Target, a DUF4259 domain-containing protein from Hymenobacter: MATWGYYNFDNDAAADISTKFRDTHSLGLLTEALTSVTTPDAVEAEAAQQALAAAEIVAALFGKPGRDLPADLLPLTVRLSPEEEPTFRNMATQAVEAIAKRSVLQVHWGKSDDAQDWAQLQQELLGRLR

Starting binder, a 63-residue minibinder: MSKKQRKLKRKLKEEAIEAFMEMFEAADKYYANKNSKKAKKLYKKYEEKEEVFEEKYKAYKAV

Modelled complex:
């Protein structure tokens, strides 16, 4: 899986889940990605990348898209019902927190010159999920 | 794509995102007030914002 930057869509895992979301409009796709990272003691890089992209899509479903969201996802974002919003907010928040604390992805960026920028991106994403 | 076109594409993306957020805010106001006297006016405002978003998105896609 290729990675070309530290933004949450700068990798093949993010591209893959974006394509699947375009094709299916599936909220279940998002929940699978998000829940895959909340239970393991250590989170693999590809799972972390998929979950961060899923969390960015959730933020867009709340009307708070990041600047790096693929623009063709904007017309596909259907607002969540009031009953669904707390579940997705909690899942996405827990996933981003888990990735920021205990993932192979965090270790990777933490060794780089982009460590603070990567961490700030995840804090800004958490802010958009509230 | 040229440098000038890439800069234009990024600017149009930013405009589409701004229009999307305004449309979403208008939808939020409508749904919060859908049983009030204001509902028809708020729905019309949402429709106006939706049209702006569609125009901005089309402009982005055209580049």
């Amino acid at each position: 899986m290729a990675t070309w930057g530290y933004y949450n869509f700068d990798n093949d895992a993010a591209a893959d889940i974006s394509t699947k979301f375009r094709d299916t409009h599936s909220l279940g796709l998002l929940t699978e990605a998000l829940t895959s990272v909340t239970t393991p003691d250590a989170v693999e890089a590809e799972a972390a990348q998929q979950a961060l992209a899923a969390a960015e899509i959730v933020a867009a479903l709340f009307g708070k898209p990041g600047r790096d969201l693929p623009a063709d996802l904007l017309p596909l974002t259907v607002r969540l019902s009031p009953e669904e919003e707390p579940t997705f907010r909690n899942m996405a928040t827990q996933a981003v927190e888990a990735i920021a604390k205990r993932s192979v992805l965090q270790v990777h960026w933490g060794k780089s010159d982009d460590a603070q920028d990567w961490a700030q991106l995840q804090q800004e994403l958490l802010g958009r999920l509230r | 794509m040229s440098k000038k076109q890439r800069k234009l594409k990024r600017k149009l993306k930013e405009e589409a995102i701004e229009a999307f957020m305004e449309m979403f805010e208008a939808a939020d106001k409508y749904y919060a007030n859908k049983n009030s006297k204001k509902a028809k006016k708020l729905y019309k405002k949402y429709e106006e914002k939706e049209e702006v978003f569609e125009e901005k998105y089309k402009a982005y896609k055209a580049v």

The site spans the target's Ala60 to Arg79, where helices and loops present nonpolar side chains, exposed backbone and charged residues such as Arg67 and Arg79. The binder faces it with two helices. Every structure and every effect on binding described here is computed, not measured.

## Round 1: I17V

How does I17V affect complex formation with the target? It is predicted to be disfavoured. Ile17, on the binder's first helix, rests against the target's Arg67. Valine, one carbon shorter, loses that contact and only grazes the target's Pro65 and Leu74, so it probably lacks the reach. The starting design remains the current lead.

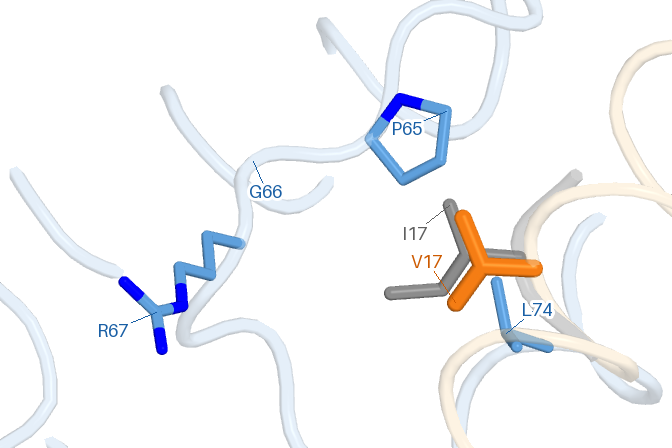
I17V near the target's Pro65, Arg67 and Leu74, with the old side chain gray, the new one orange and target residues blue. Each close-up shows one of several predicted models, with close polar atoms joined by dashes; the text goes by what most predictions agree on, which may be fewer bonds.

## Round 2: F24V

Suppose F24V is introduced: what happens to binding? It is expected to weaken. The binder's Phe24, further along the first helix, lies against the target's Leu61, Phe62, Gly63 and Arg79. With valine, the complex cannot be modelled reliably. A small branched side chain presumably cannot cover what the flat ring does, and the mutation is dropped.

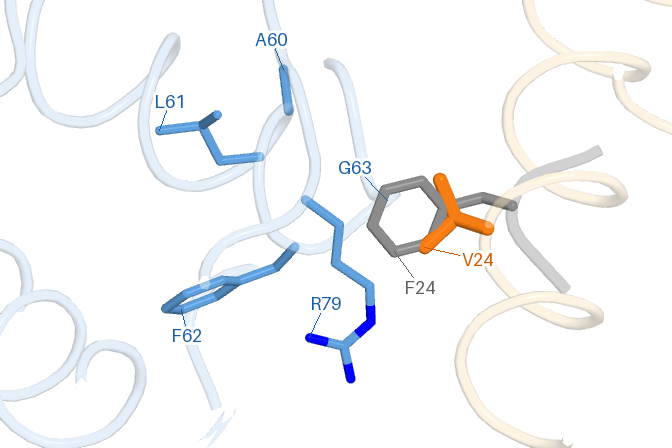
F24V beside the target's Leu61, Phe62, Gly63 and Arg79.

## Round 3: E14Q

Is E14Q a gain or a loss for binding? Seemingly a loss, going by the prediction. Glu14, on the binder's first helix, has no lasting contact with the target, and glutamine merely brushes the target's Arg67. These contacts do not explain the decline. Glutamate stays.

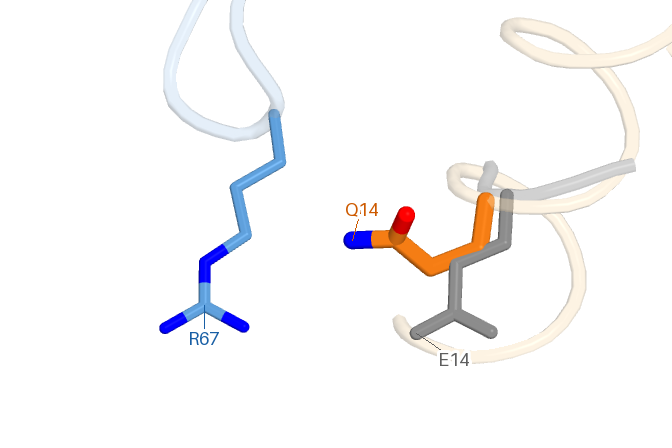
E14Q and the target's Arg67.

## Round 4: Y60W

If the Y60W variant is built, does it beat the current lead? Most likely yes, as modelled. Tyr60, near the end of the binder's second helix, touches the target's Ala71. Tryptophan keeps that contact and extends to the target's Asp72, suggesting that its larger ring system covers more of this helical surface. The variant becomes the current lead.

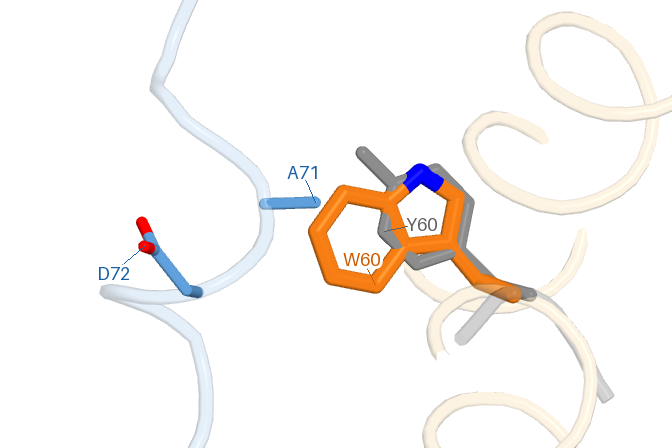
Y60W against the target's Ala71 and Asp72.

## Round 5: E14K+F24M

What does E14K+F24M do to complex formation? It is predicted to be strongly disfavoured. In the current lead, Glu14 skims the target's Arg67 and Phe24 covers the patch from Leu61 to Gly63, along with Arg79. The variant has no dependable placement on the target. Lysine brings positive charge near an arginine, and methionine replaces a rigid ring with a flexible chain. Either could be responsible, and neither is kept.

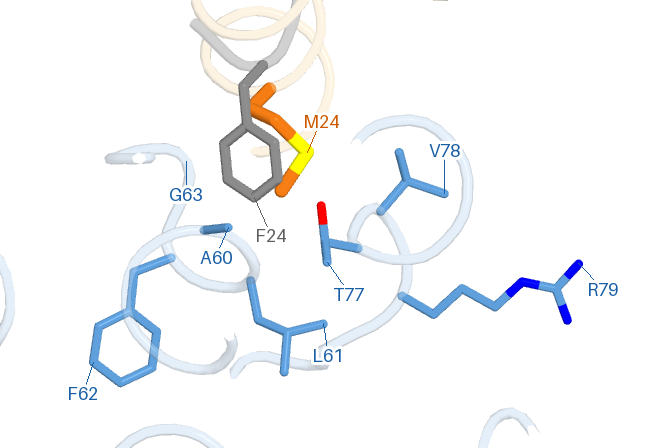
F24M with the target's Leu61, Phe62, Gly63 and Arg79.

## Round 6: F20E

Suppose the binder takes on F20E: how does binding respond? It is expected to weaken sharply. Phe20, in the middle of the first helix, sits on the target's Gly63, Pro65 and Leu74. Glutamate leaves the binding arrangement uncertain, probably because this largely nonpolar surface offers little to compensate for burying a charge. Phenylalanine stays.

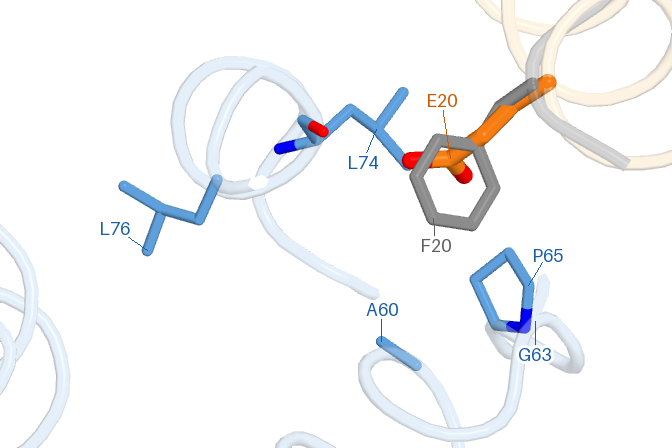
F20E, with the variant laid onto the earlier design's pose, near the target's Gly63, Pro65 and Leu74.

## Round 7: A16L

Would you call A16L a gain or a loss? The prediction points to a gain. Ala16, one helical turn before the binder's Phe20, hardly reaches the target's Leu74, whereas leucine settles against it. The longer hydrophobic side chain plausibly fills a gap beside its nonpolar partner. Leu16 joins Trp60 in the current lead.

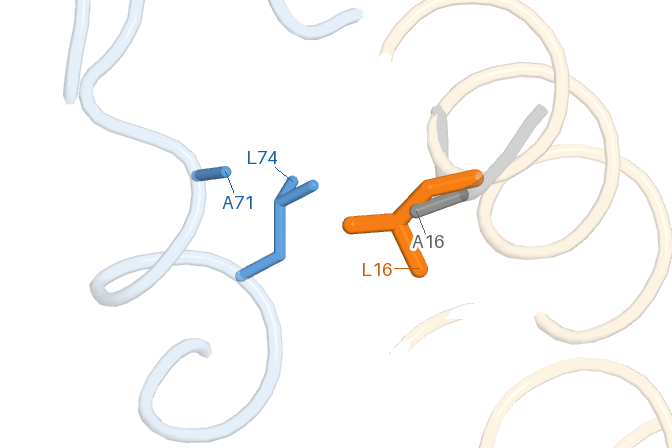
A16L beside the target's Ala71 and Leu74.

## Round 8: K13Q

Would a K13Q variant outdo the current lead? Probably not; it is predicted to fall far short. Lys13, on the binder's first helix, hydrogen-bonds to the target's backbone at Arg67 and Leu69 and leans on Ala71. Glutamine does the same, although elsewhere the binder's Phe20 loses the target's Thr77, and the binder's Tyr31 loses Arg79. The local contacts do not account for so large a drop, but a charged amine may suit backbone carbonyls better than a neutral amide does. Lysine is retained.

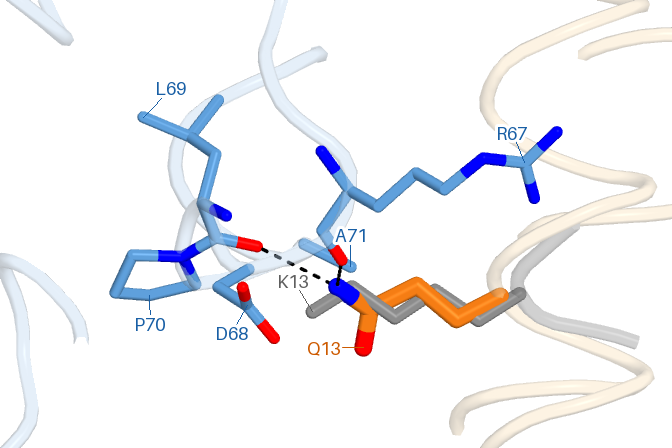
K13Q by the target's Arg67, Leu69 and Ala71.

## Round 9: E14F

What effect does E14F have on complex formation? It is predicted to leave it about the same. Where Glu14 only brushes the target's Arg67, phenylalanine lies against it, and the binder's Ile17 also picks up contact with that arginine. Extra packing on this loop residue apparently brings no net benefit, and the current lead stands.

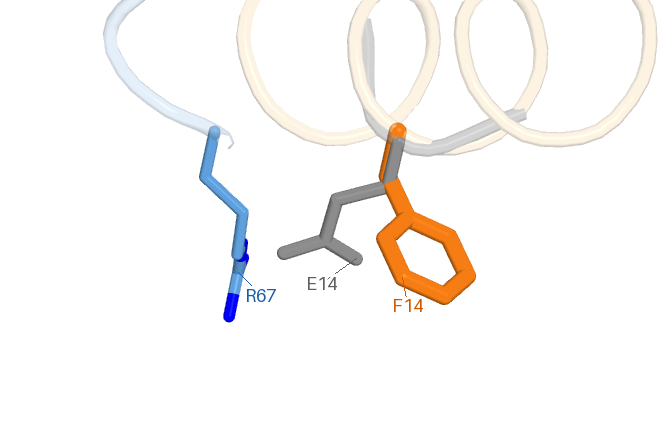
E14F next to the target's Arg67.

## Round 10: Y57F

Suppose Y57F is made: what becomes of binding? Little change is expected. Tyr57, on the binder's second helix, rests on the target's Asp72 and Pro75, and so does phenylalanine. The ring seems to do the work, with little help from the hydroxyl. Tyrosine stays.

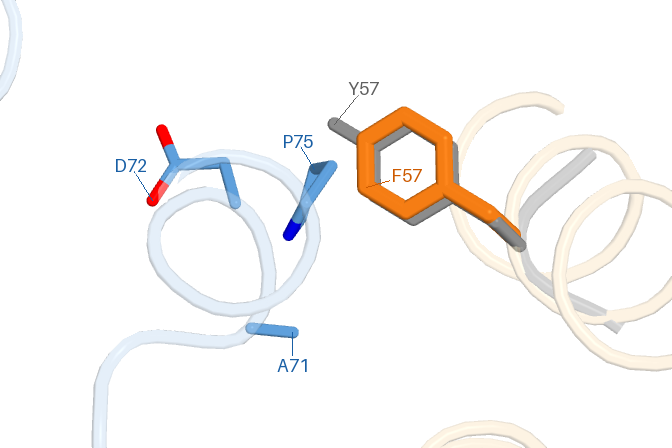
Y57F against the target's Asp72 and Pro75.

## Round 11: F24L+Y31F

In your view, does F24L+Y31F help or hurt binding? It is predicted to hurt badly. Phe24 covers its usual patch and here also makes a backbone hydrogen bond with the target's Arg79, which the binder's Tyr31 touches from further along the first helix. After both mutations, no reliable complex emerges. This fits a need for a flat ring at position 24, though the missing hydroxyl at 31 may also matter. Both are discarded.

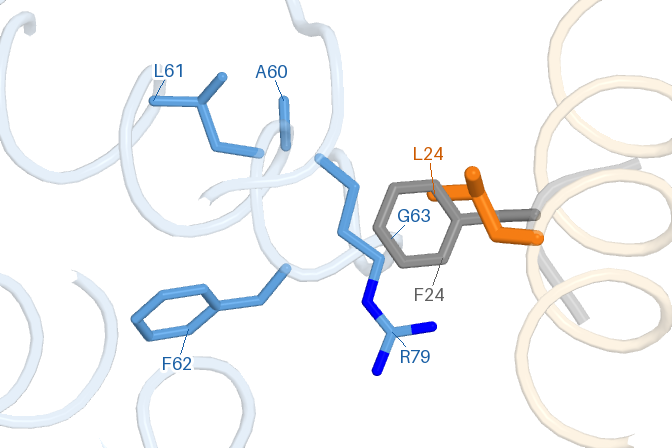
F24L near the target's Leu61, Phe62, Gly63 and Arg79.

## Round 12: F20L

Assuming F20L is built, does it bind better than the current lead? Probably not; the predicted shortfall is large. Phe20 spans the target's Gly63, Pro65, Leu74 and Thr77, and leucine keeps only Pro65. The binder's Met21 and Tyr31 also lose contact with the target's Pro65 and Arg79, respectively. Hydrophobicity alone seems insufficient without the breadth of the ring, so Phe20 remains.

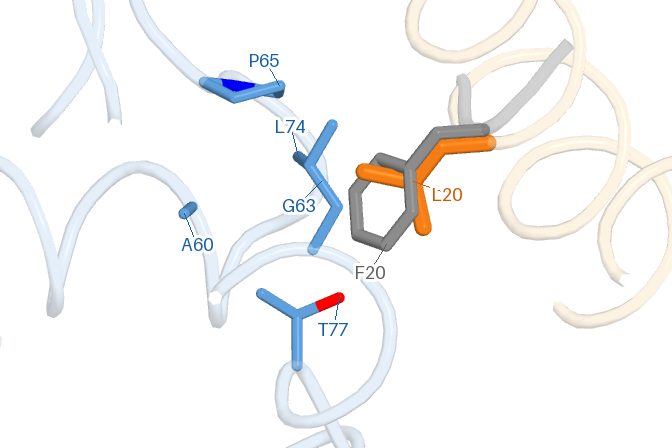
F20L among the target's Gly63, Pro65, Leu74 and Thr77.

## Round 13: F24Y+W60F

How does complex formation fare with F24Y+W60F? It is predicted to be disfavoured. Tyr24 keeps the packing of Phe24 and hydrogen-bonds to the backbone of the target's Leu61, but the backbone bond with Arg79 goes. Phe60 touches the target's Ala71, as Trp60 does. Elsewhere, the binder's Lys13 slips off Ala71 and its Phe20 off Thr77. The cost cannot be assigned to either mutation alone, and neither is carried forward.

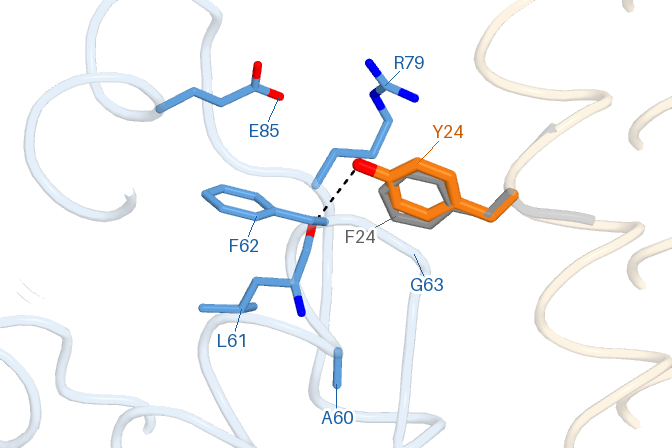
F24Y with the target's Leu61, Phe62, Gly63 and Arg79.

## Round 14: R10K+F24H

Suppose R10K+F24H goes into the binder: what happens to binding? It is expected to improve. Position 10, on the first helix, makes no persistent target contact as arginine or lysine. His24 still lies against the target's Phe62, Gly63 and Arg79, and trades Phe24's backbone bond with Arg79 for hydrogen bonds to the backbone of Leu61 and Gly63. The binder's Phe20 also reaches the target's Ala60. A compact polar ring may suit this exposed backbone, although this round cannot separate the two mutations. Both enter the current lead.

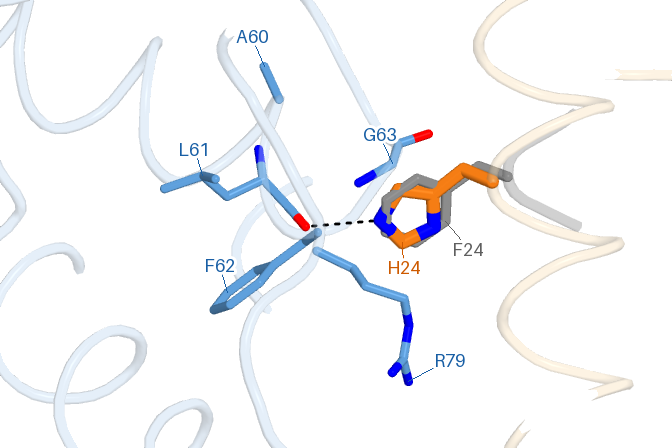
F24H beside the target's Leu61, Phe62, Gly63 and Arg79.

## Round 15: D28E

Is D28E, would you say, a gain or a loss? Seemingly neither; the prediction is a wash. Asp28, on the binder's first helix, forms a salt bridge with the target's Arg79. The longer glutamate preserves it but comes close to the target's Glu85, a like charge, with no evident net effect. Aspartate stays.

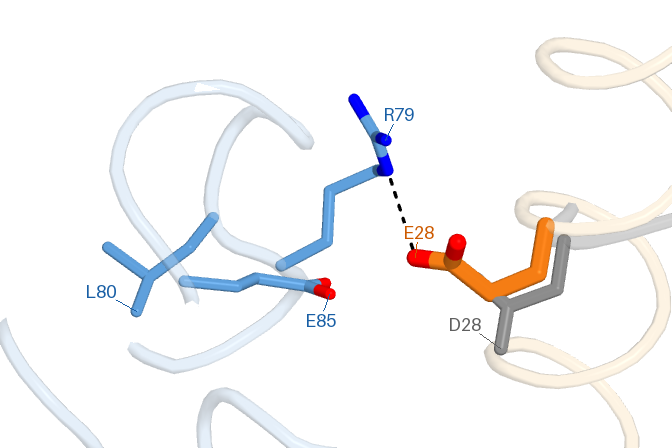
D28E near the target's Arg79 and Glu85.

## Round 16: K13D

If K13D is built, does it surpass the current lead? Probably not; it is computed to be far weaker. Aspartate loses Lys13's hydrogen bonds to the target's backbone and its contact with Ala71. The binder's Ile17 gains the target's Leu74, and its His24 gains Thr77 and Val78, but His24 loses its bond to Leu61 and Met21 leaves the target's Pro65. A short, negative side chain is presumably a poor partner for the loop's carbonyls. Lysine remains.

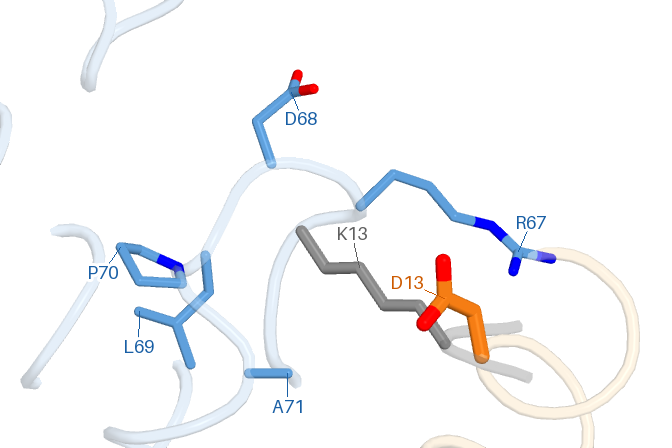
K13D by the target's Arg67, Leu69 and Ala71.

## Round 17: H24F

What does H24F mean for complex formation? It is predicted to be disfavoured. Phenylalanine packs against the same patch but cannot make histidine's hydrogen bonds to the target's Leu61 and Gly63, and the binder's Phe20 loses the target's Ala60. Because Lys10 is present in both designs, this comparison isolates a benefit from His24, probably through those bonds. Histidine is kept.

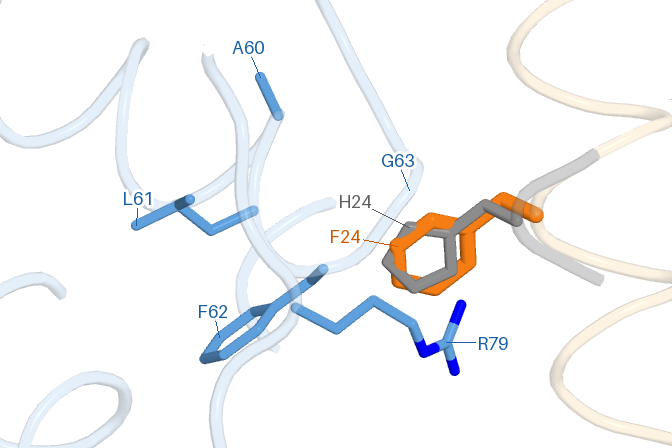
H24F against the target's Leu61, Phe62, Gly63 and Arg79.

## The final design

The best design comes from round 14 and carries R10K+A16L+F24H+Y60W. It is predicted to bind far better than the starting binder, with a confidently modelled interface.

Its sequence: MSKKQRKLKKKLKEELIEAFMEMHEAADKYYANKNSKKAKKLYKKYEEKEEVFEEKYKAWKAV

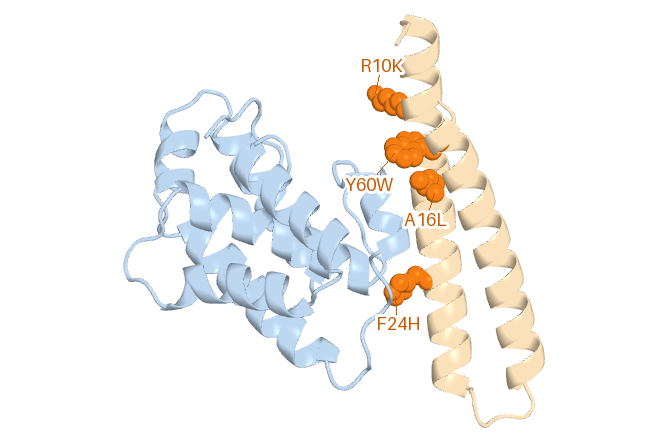
The whole final complex, with the target pale blue, the binder pale orange and side chains that differ from the start as orange spheres.

The predictions favour a first helix built around binder positions 13, 20 and 24. Position 13 suits lysine, long and positive, directed at the target's backbone at Arg67 and Leu69. Position 20 suits phenylalanine, spread over the target's Gly63, Pro65 and Leu74. Position 24 does best with histidine, which both packs and hydrogen-bonds to the backbone of Leu61 and Gly63.

Around these, the predictions favour leucine at 16 against the target's Leu74, isoleucine at 17 against Arg67, and tryptophan at 60 over Ala71 and Asp72. Either acid serves at 28 opposite Arg79, and either tyrosine or phenylalanine at 57. The binder's Met21, Tyr31 and Phe53 add packing, but none is tested alone.

The predictions disfavour glutamine or aspartate at 13, glutamine at 14, valine at 17, and leucine or glutamate at 20. Every variant without a ring at 24 also fares worse, though only valine is tried there on its own.